# A nanobody against a DUF3052 protein, side chain by side chain

The starting design is a nanobody that sits across helices and strands of a DUF3052 domain-containing protein from the Terrabacteria group.

Target: MDASVIKKLQFKSGTKAAVLNAPPGYVDESIPVSESLTGAAGQSLDFVQVFVRNAGDLARVIPEVQKALKHDGLLWISYPKGSSKVKTDLNRDILWKEMEQYHLLGVSLVSIDETWSAMRFRPADKVGSSP

Starting nanobody: QVQLVESGGGMVQPGGSLRLSCAASGFTLSDYVNSWVRRAPGKGPEWVSTIYRSGNITSYADSVKGRFTISRDNAKNTLYLQMNSLKPEDTALYYCTALGMSLRNDGLSPIDYWGQGTQVTVSS

Modelled complex:
């Protein structure tokens, strides 16, 4: 994860963070993140990024992320771009709709690289703040 | 012109019921995530309930679960909030909202429409 991506994802120094299912080379020793949710029970994490390759990955991982991430903590779901070689049943609109069952609303979309996009999700009670 | 218009507010005794309506014009309500938000005297906005685009998924603040029911009539392009077992703490200005996202070159941009609000007053 390079400096441009860190800024796009609003990742801050000192953050309690996990990055799950990342492609090789995305997480290295210079980045202080966990690659698992171990020890994060009780919604203690400030940041989670999850790489998913299909809708089945969401069902396996999102309930566990919700146990580990603070309410309205930074949640990014990374999925393959339509232009990538990665086979997937996900796109922007499908992902946005699939996350509704977890009461999470997509609020931002960024490019990670040529293969991956990331969408930020927030709890419904935190979206649409004022007139 | 896009517009959300709330109605059905009023004065009611504790334990009473009211049904709020929100008529949308200039857009299709079910293309958006719809919420009720309330503002009590001297307080900031408090989320009450959300109905998602499919209409089969809803969520509620803990303070209203079991007492309030959000629903949407897509044919009438109207959002509802059925409020039962009302308490003095439910006294507030109730707003209807619609949230959508538009794609731009820099990613998603939120669209957040609000009505003018309808007053609910619960007192003996």
């Amino acid at each position: 994860m390079d400096a441009s991506v860190i800024k796009k994802l609003q990742f801050k120094s000192g953050t309690k963070a996990a990055v799950l299912n990342a492609p090789p080379g995305y997480v290295d020793e210079s980045i202080p993140v966990s690659e698992s949710l171990t020890g994060a029970a009780g919604q203690s994490l400030d940041f989670v990024q999850v790489f998913v390759r299909n809708a089945g990955d969401l069902a396996r991982v999102i309930p566990e992320v919700q146990k580990a991430l603070k309410h309205d903590g930074l949640l990014w779901i990374s999925y393959p771009k339509g232009s990538s070689k990665v086979k997937t049943d996900l796109n922007r609109d499908i992902l946005w709709k699939e996350m509704e069952q977890y009461h999470l609303l997509g609020v931002s979309l960024v490019s990670i690289d040529e293969t991956w996009s990331a969408m930020r999700f927030r709890p419904a009670d935190k979206v649409g703040s004022s007139p | 012109q896009v517009q959300l218009v709330e109605s059905g507010g009023g004065m009611v005794q504790p334990g009473g019921s009211l049904r709020l309506s929100c008529a949308a014009s200039g857009f299709t309500l079910s293309d958006y995530v719809n919420s009720w938000v309330r503002r009590a005297p001297g307080k900031g906005p408090e989320w009450v309930s959300t109905i998602y685009r499919s209409g089969n998924i809803t969520s509620y603040a803990d303070s209203v679960k079991g007492r309030f029911t959000i629903s949407r009539d897509n044919a009438k392009n109207t959002l509802y909030l059925q409020m039962n077992s009302l308490k003095p703490e439910d006294t507030a200005l109730y707003y209807c909202t619609a949230l959508g996202m538009s794609l731009r070159n820099d990613g998603l941009s939120p669209i957040d429409y609000w009505g003018q609000g309808t007053q609910v007053t619960v007192s003996s």

Numbering runs sequentially along each chain, with no antibody scheme. CDR2 lies against target residues Trp96, Glu100 and His103, while CDR3 covers the target strand from Gly106 to Leu109. The nanobody's framework residues Trp47 and Trp114 meet the target's C-terminal stretch. Every structure and outcome here reflects a prediction model's judgment rather than an experiment.

## CDR2 and its neighbors

The first variant is Thr50Ile + Arg53Met + Leu103Glu. In the parent, Thr50 touches target Ala124 and Leu103 touches target Arg92, while Arg53 rests on target Trp96 and forms a salt bridge with Glu100. The modelled interface deteriorates, leaving no reliable pose. Losing the salt bridge may contribute, but the three effects cannot be separated.

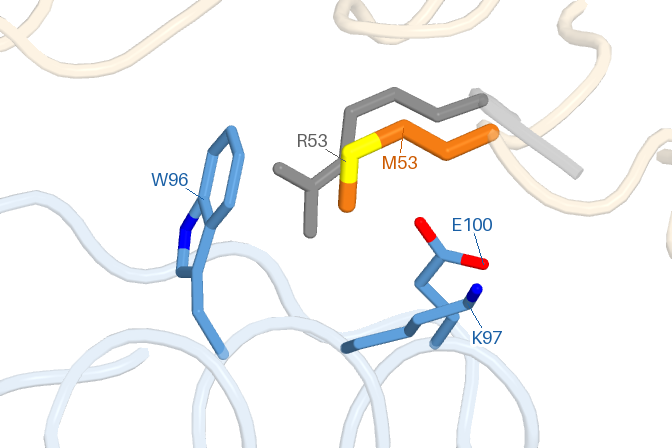
Arg53Met near target Trp96, Lys97 and Glu100, with the old side chain gray, the new one orange and target residues blue. In every panel, a dashed line is a polar contact in that particular model; some don't hold up in repeat predictions, and the text doesn't count them.

Ser59Arg + Leu108Phe + Asp112Pro replaces residues that respectively touch target His103, touch Leu109, and graze Gly128 and Ser129. It performs on a par with the parent and is not kept. Arg59 retains target His103 and hydrogen-bonds to the Gln101 backbone, Phe108 shifts onto target Trp96, Gly106, Val107 and Met119, and Pro112 finds no lasting partner. Contacts lost elsewhere may offset the gains.

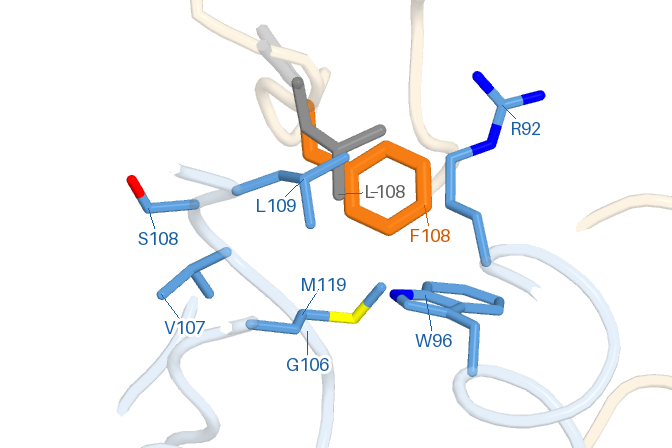
Leu108Phe near target Trp96, Val107, Leu109 and Met119.

Val33Leu + Arg53Lys + Gly107Gln alters a CDR1 contact with target Leu105, the salt-bridging arginine, and a glycine that brushes target Leu109. The variant underperforms badly in silico and cannot be placed with confidence. Lysine preserves the positive charge, so charge at position 53 is not enough to sustain this combination.

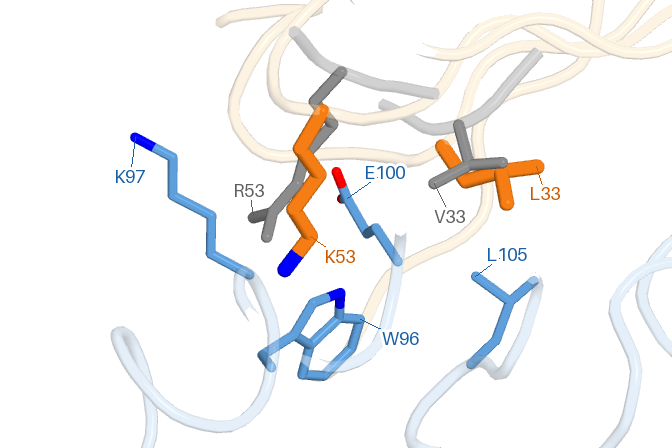
Arg53Lys and Val33Leu near target Trp96, Glu100 and Leu105.

Ile57Arg changes only the side chain lying against target Glu100 and Gln101. The modelled interface deteriorates and the pose becomes uncertain. Although arginine could pair with glutamate, this spot may prefer compact nonpolar packing.

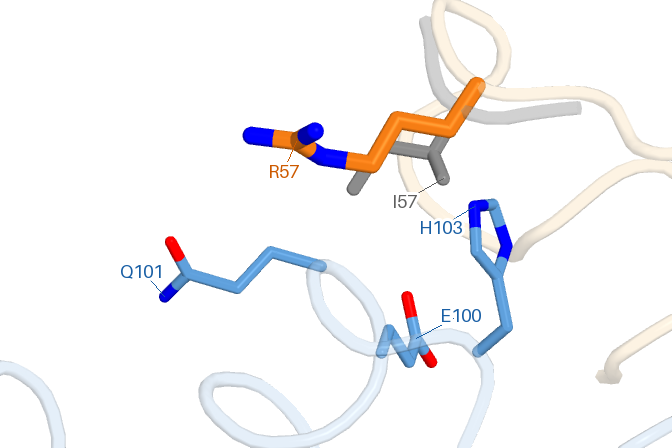
Ile57Arg near target Glu100, Gln101 and His103.

Over in CDR3, Ser109Thr adds a methyl group to a residue with no consistent target contact. The prediction is essentially unchanged, and the parent stays. Threonine also stays clear of the target, which probably explains why.

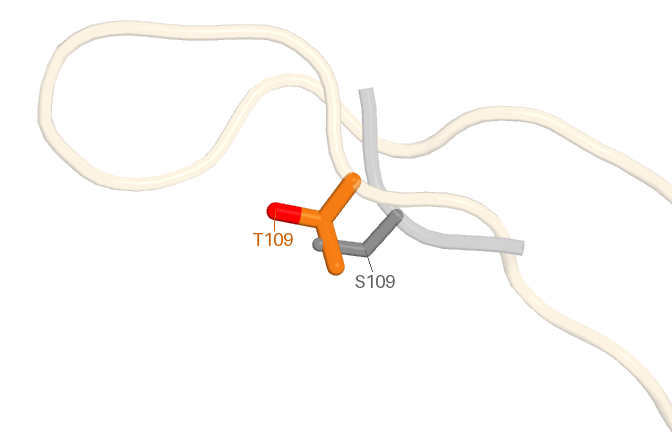
Ser109Thr, with no target residue near enough to show.

Tyr52Arg + Arg53Tyr + Leu103Arg replaces the ring lying on target Glu100, His103 and Leu105, the salt-bridging arginine, and the leucine on target Arg92. The modelled interface deteriorates sharply, and no dependable pose emerges. The CDR2 ring and charge may not be interchangeable, and Arg103 could also repel target Arg92.

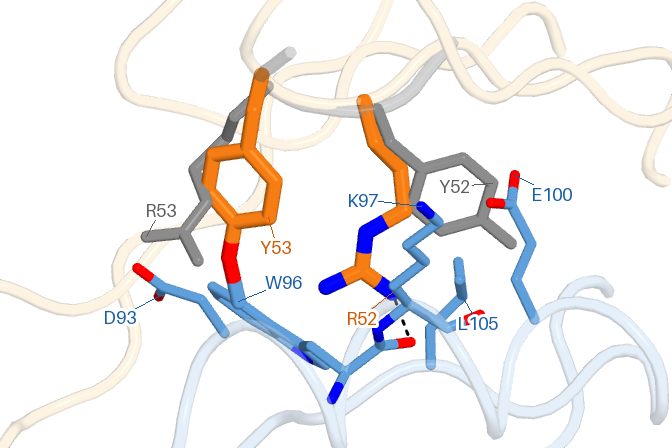
Tyr52Arg and Arg53Tyr near target Trp96, Glu100 and Leu105, with the old binder overlaid on the new pose.

Ser59Leu puts a larger, nonpolar group where serine meets target His103. It underperforms in silico. With the pose unresolved, one can only suspect that a branched hydrocarbon fits poorly beside the histidine.

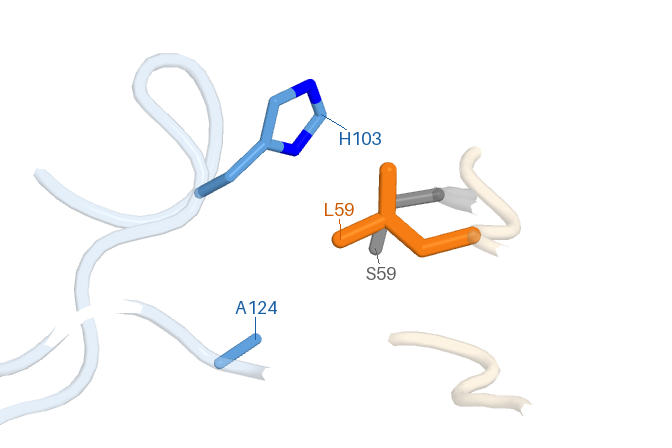
Ser59Leu near target His103 and Ala124.

Arg53Lys + Thr58Trp + Leu108Ile changes the partner of target Trp96 and Glu100, a threonine skimming target His103, and the leucine on target Leu109. The modelled interface deteriorates severely, without a trustworthy pose. Lysine's shorter reach and tryptophan's bulk are both plausible causes.

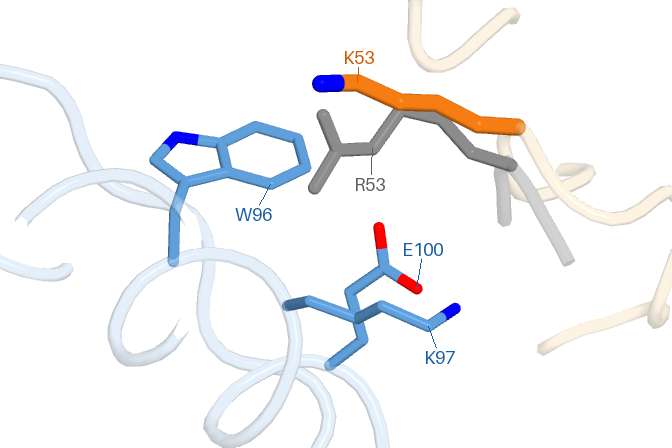
Arg53Lys near target Trp96, Lys97 and Glu100.

Ser59Tyr offers target His103 an aromatic ring in place of the small serine. This variant underperforms in silico, and its placement is unclear. Like leucine, tyrosine may crowd a site that a flexible arginine can reach out of.

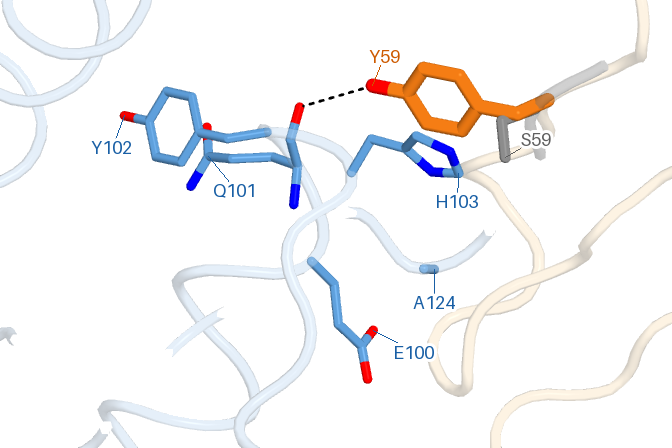
Ser59Tyr near target Gln101, His103 and Ala124.

## CDR3 along the target strand

Leu108Ile moves the branch point of the side chain touching target Leu109. The result is level with the parent, which remains the starting design. Ile108 keeps that contact and adds target Arg92 and Ser108, while nanobody Thr50 loses target Ala124. Either isomer appears to fit.

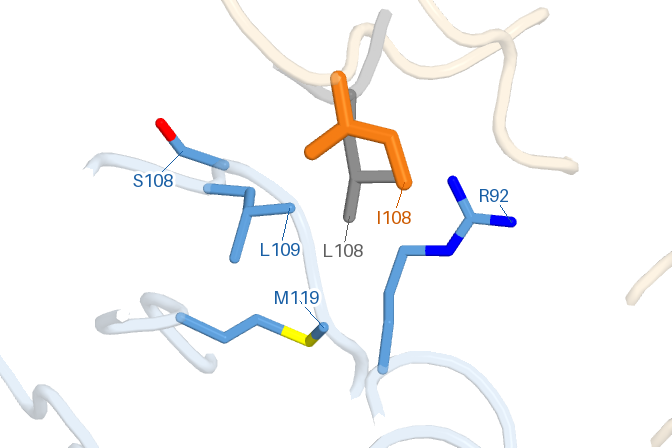
Leu108Ile near target Arg92, Ser108, Leu109 and Met119.

In Leu99Tyr + Leu108Ile + Ser109Thr, the original leucines touch target Val127 and Leu109 respectively, and the serine has no regular partner. The variant outperforms the parent in silico by a wide margin and takes its place. Tyr99 keeps target Val127, extends to Trp96 and Leu105, and hydrogen-bonds to the Gly106 backbone. Ile108 lies against target Ser108, Leu109 and Met119, and nanobody Tyr52 gains a hydrogen bond to target His103.

Because the other two substitutions are neutral individually, Tyr99 is the likely driver, though they may help it. Its ring can cover a hydrophobic patch while its hydroxyl satisfies a polar backbone group, which leucine cannot do.

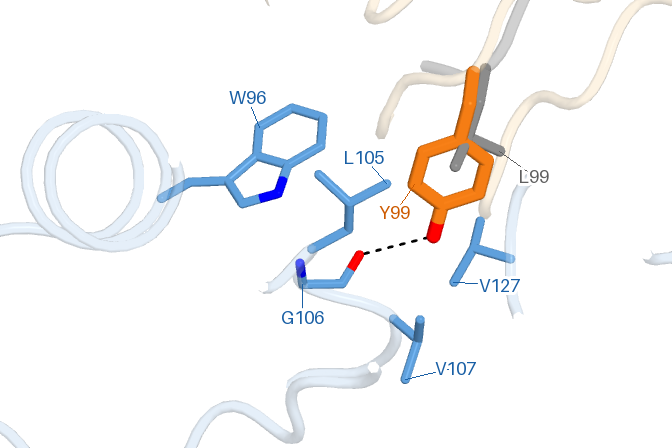
Leu99Tyr near target Trp96, Leu105, Gly106 and Val127.

## The contact with target Arg92

On this new parent, Leu103Glu puts an acid where leucine leans on target Arg92. The modelled interface holds steady, and the substitution is not adopted. Glu103 forms a salt bridge with that arginine but also sits near target Asp93, so repulsion may cancel the attraction.

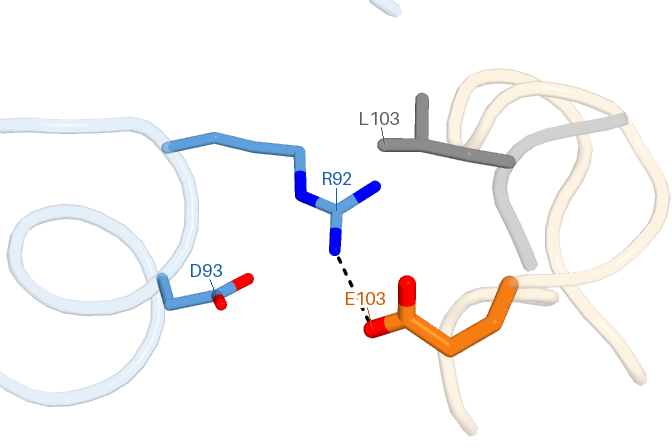
Leu103Glu near target Arg92 and Asp93.

Leu103Val shortens the same leucine. It makes little difference in silico, and leucine stays. Valine has no persistent target contact, suggesting that this side chain's packing contributes little.

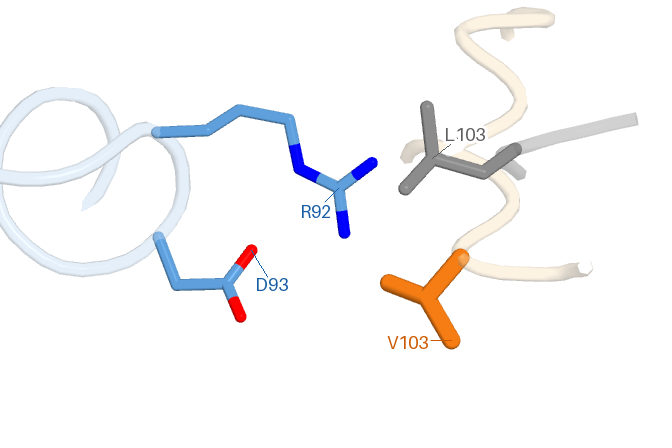
Leu103Val near target Arg92 and Asp93.

## The target's tail and the adjoining surface

Asp112Asn neutralizes a residue that only grazes target Ser130. The modelled interface improves, and this variant becomes the parent. Asn112 hydrogen-bonds to the backbone of target Ser130. The gain could reflect that bond or the removal of a negative charge near the target's chain end.

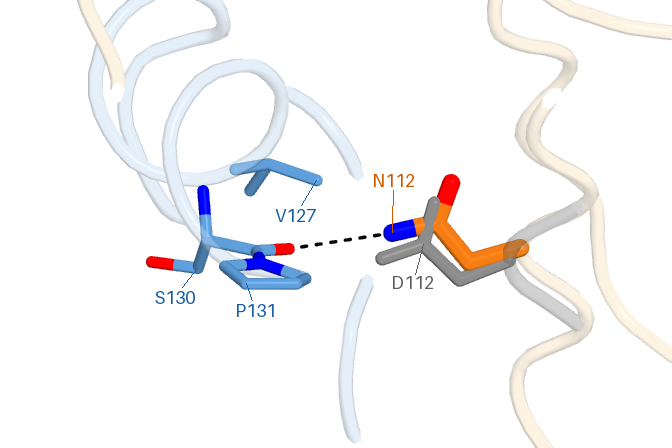
Asp112Asn near target Val127, Ser130 and Pro131.

Ser59Thr + Asp106Phe + Pro110Tyr changes the serine on target His103 and two residues that lightly brush target Leu109 and Val107. It underperforms heavily in silico. Tyr110 packs against target Val107 and hydrogen-bonds to the Ser108 backbone, Thr59 keeps target His103, and Phe106 finds no stable partner. Meanwhile, nanobody Tyr52 loses its hydrogen bond to target His103 and its contact with Ala124. A disturbed CDR2, or a loop deprived of proline's rigidity, could outweigh the new contacts.

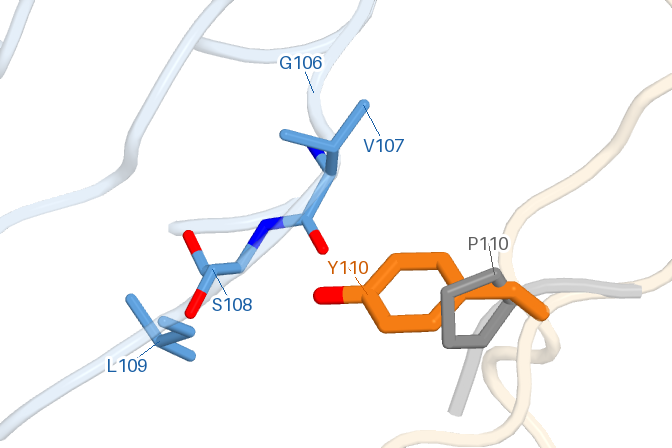
Pro110Tyr near target Val107, Ser108 and Leu109.

Asn112Leu swaps the amide bonded to target Ser130 for a hydrocarbon. The variant roughly matches the parent, so asparagine is retained. Leu112 merely skims target Val127 and Ser130, which suggests that removing aspartate matters more than making the hydrogen bond. Proline here brought no net gain earlier, but it came with other substitutions on a different parent.

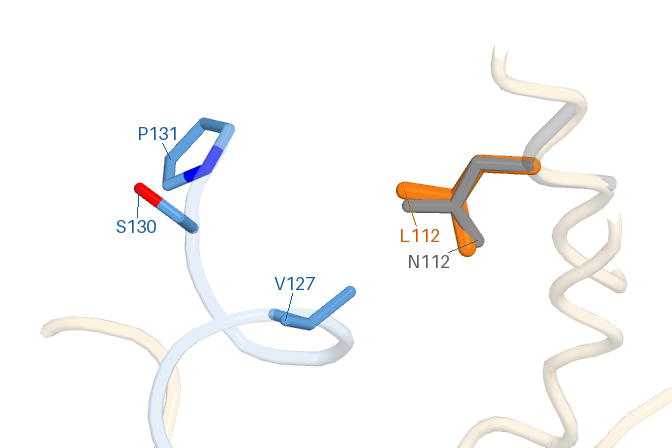
Asn112Leu near target Val127, Ser130 and Pro131.

Arg53Ser + Tyr99Asn + Leu103Ile replaces the arginine on target Trp96 and Glu100, the tyrosine spanning the hydrophobic patch, and the leucine on target Arg92. The modelled interface deteriorates greatly. Ser53 hydrogen-bonds to target Glu100 in place of the salt bridge, Asn99 touches only target Val127, and Ile103 keeps target Arg92. Both shortened side chains leave target Trp96, a likely part of the cost.

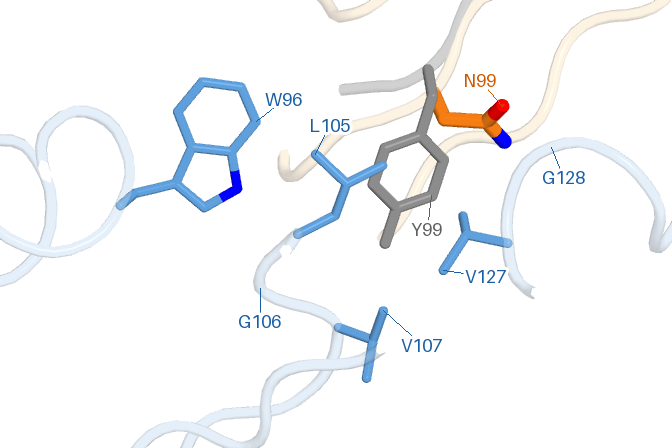
Tyr99Asn near target Trp96, Leu105, Gly106 and Val127.

## The whole interface

The best design carries Leu99Tyr + Leu108Ile + Ser109Thr + Asp112Asn. It far outperforms the starting design in silico, and its interface is predicted with confidence.

Final nanobody: QVQLVESGGGMVQPGGSLRLSCAASGFTLSDYVNSWVRRAPGKGPEWVSTIYRSGNITSYADSVKGRFTISRDNAKNTLYLQMNSLKPEDTALYYCTAYGMSLRNDGITPINYWGQGTQVTVSS

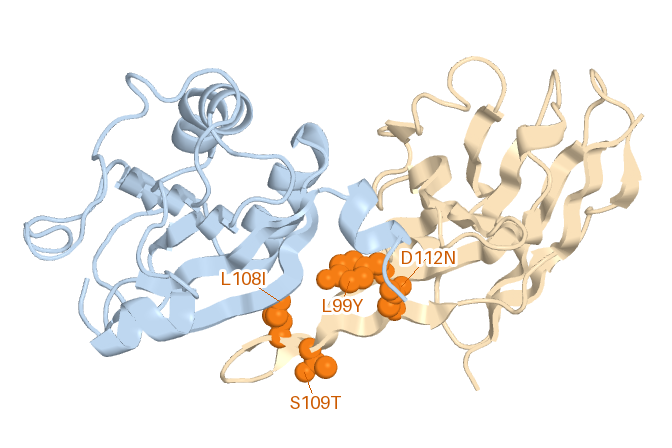
The final complex, with the target pale blue, the binder pale orange and side chains that differ from the start as orange spheres.

The predictions favor a binder that covers target Trp96 and Leu105 and satisfies the polar groups around them. On the nanobody, that means tyrosine at 99 to reach the target's Gly106 backbone, with Met101 packing alongside. It also means keeping Tyr52 against target His103 and Arg53 paired with target Glu100. Every variant replacing Arg53 fares worse, though none changes it alone.

Around this core, the models prefer isoleucine over arginine at nanobody position 57 and favor an uncharged residue such as asparagine or leucine at 112. They accept leucine or isoleucine at 108 and are permissive at 103. They argue against leucine or tyrosine at 59, against shrinking 53 and 99 together, and against counting on a new salt bridge when a like charge sits next door.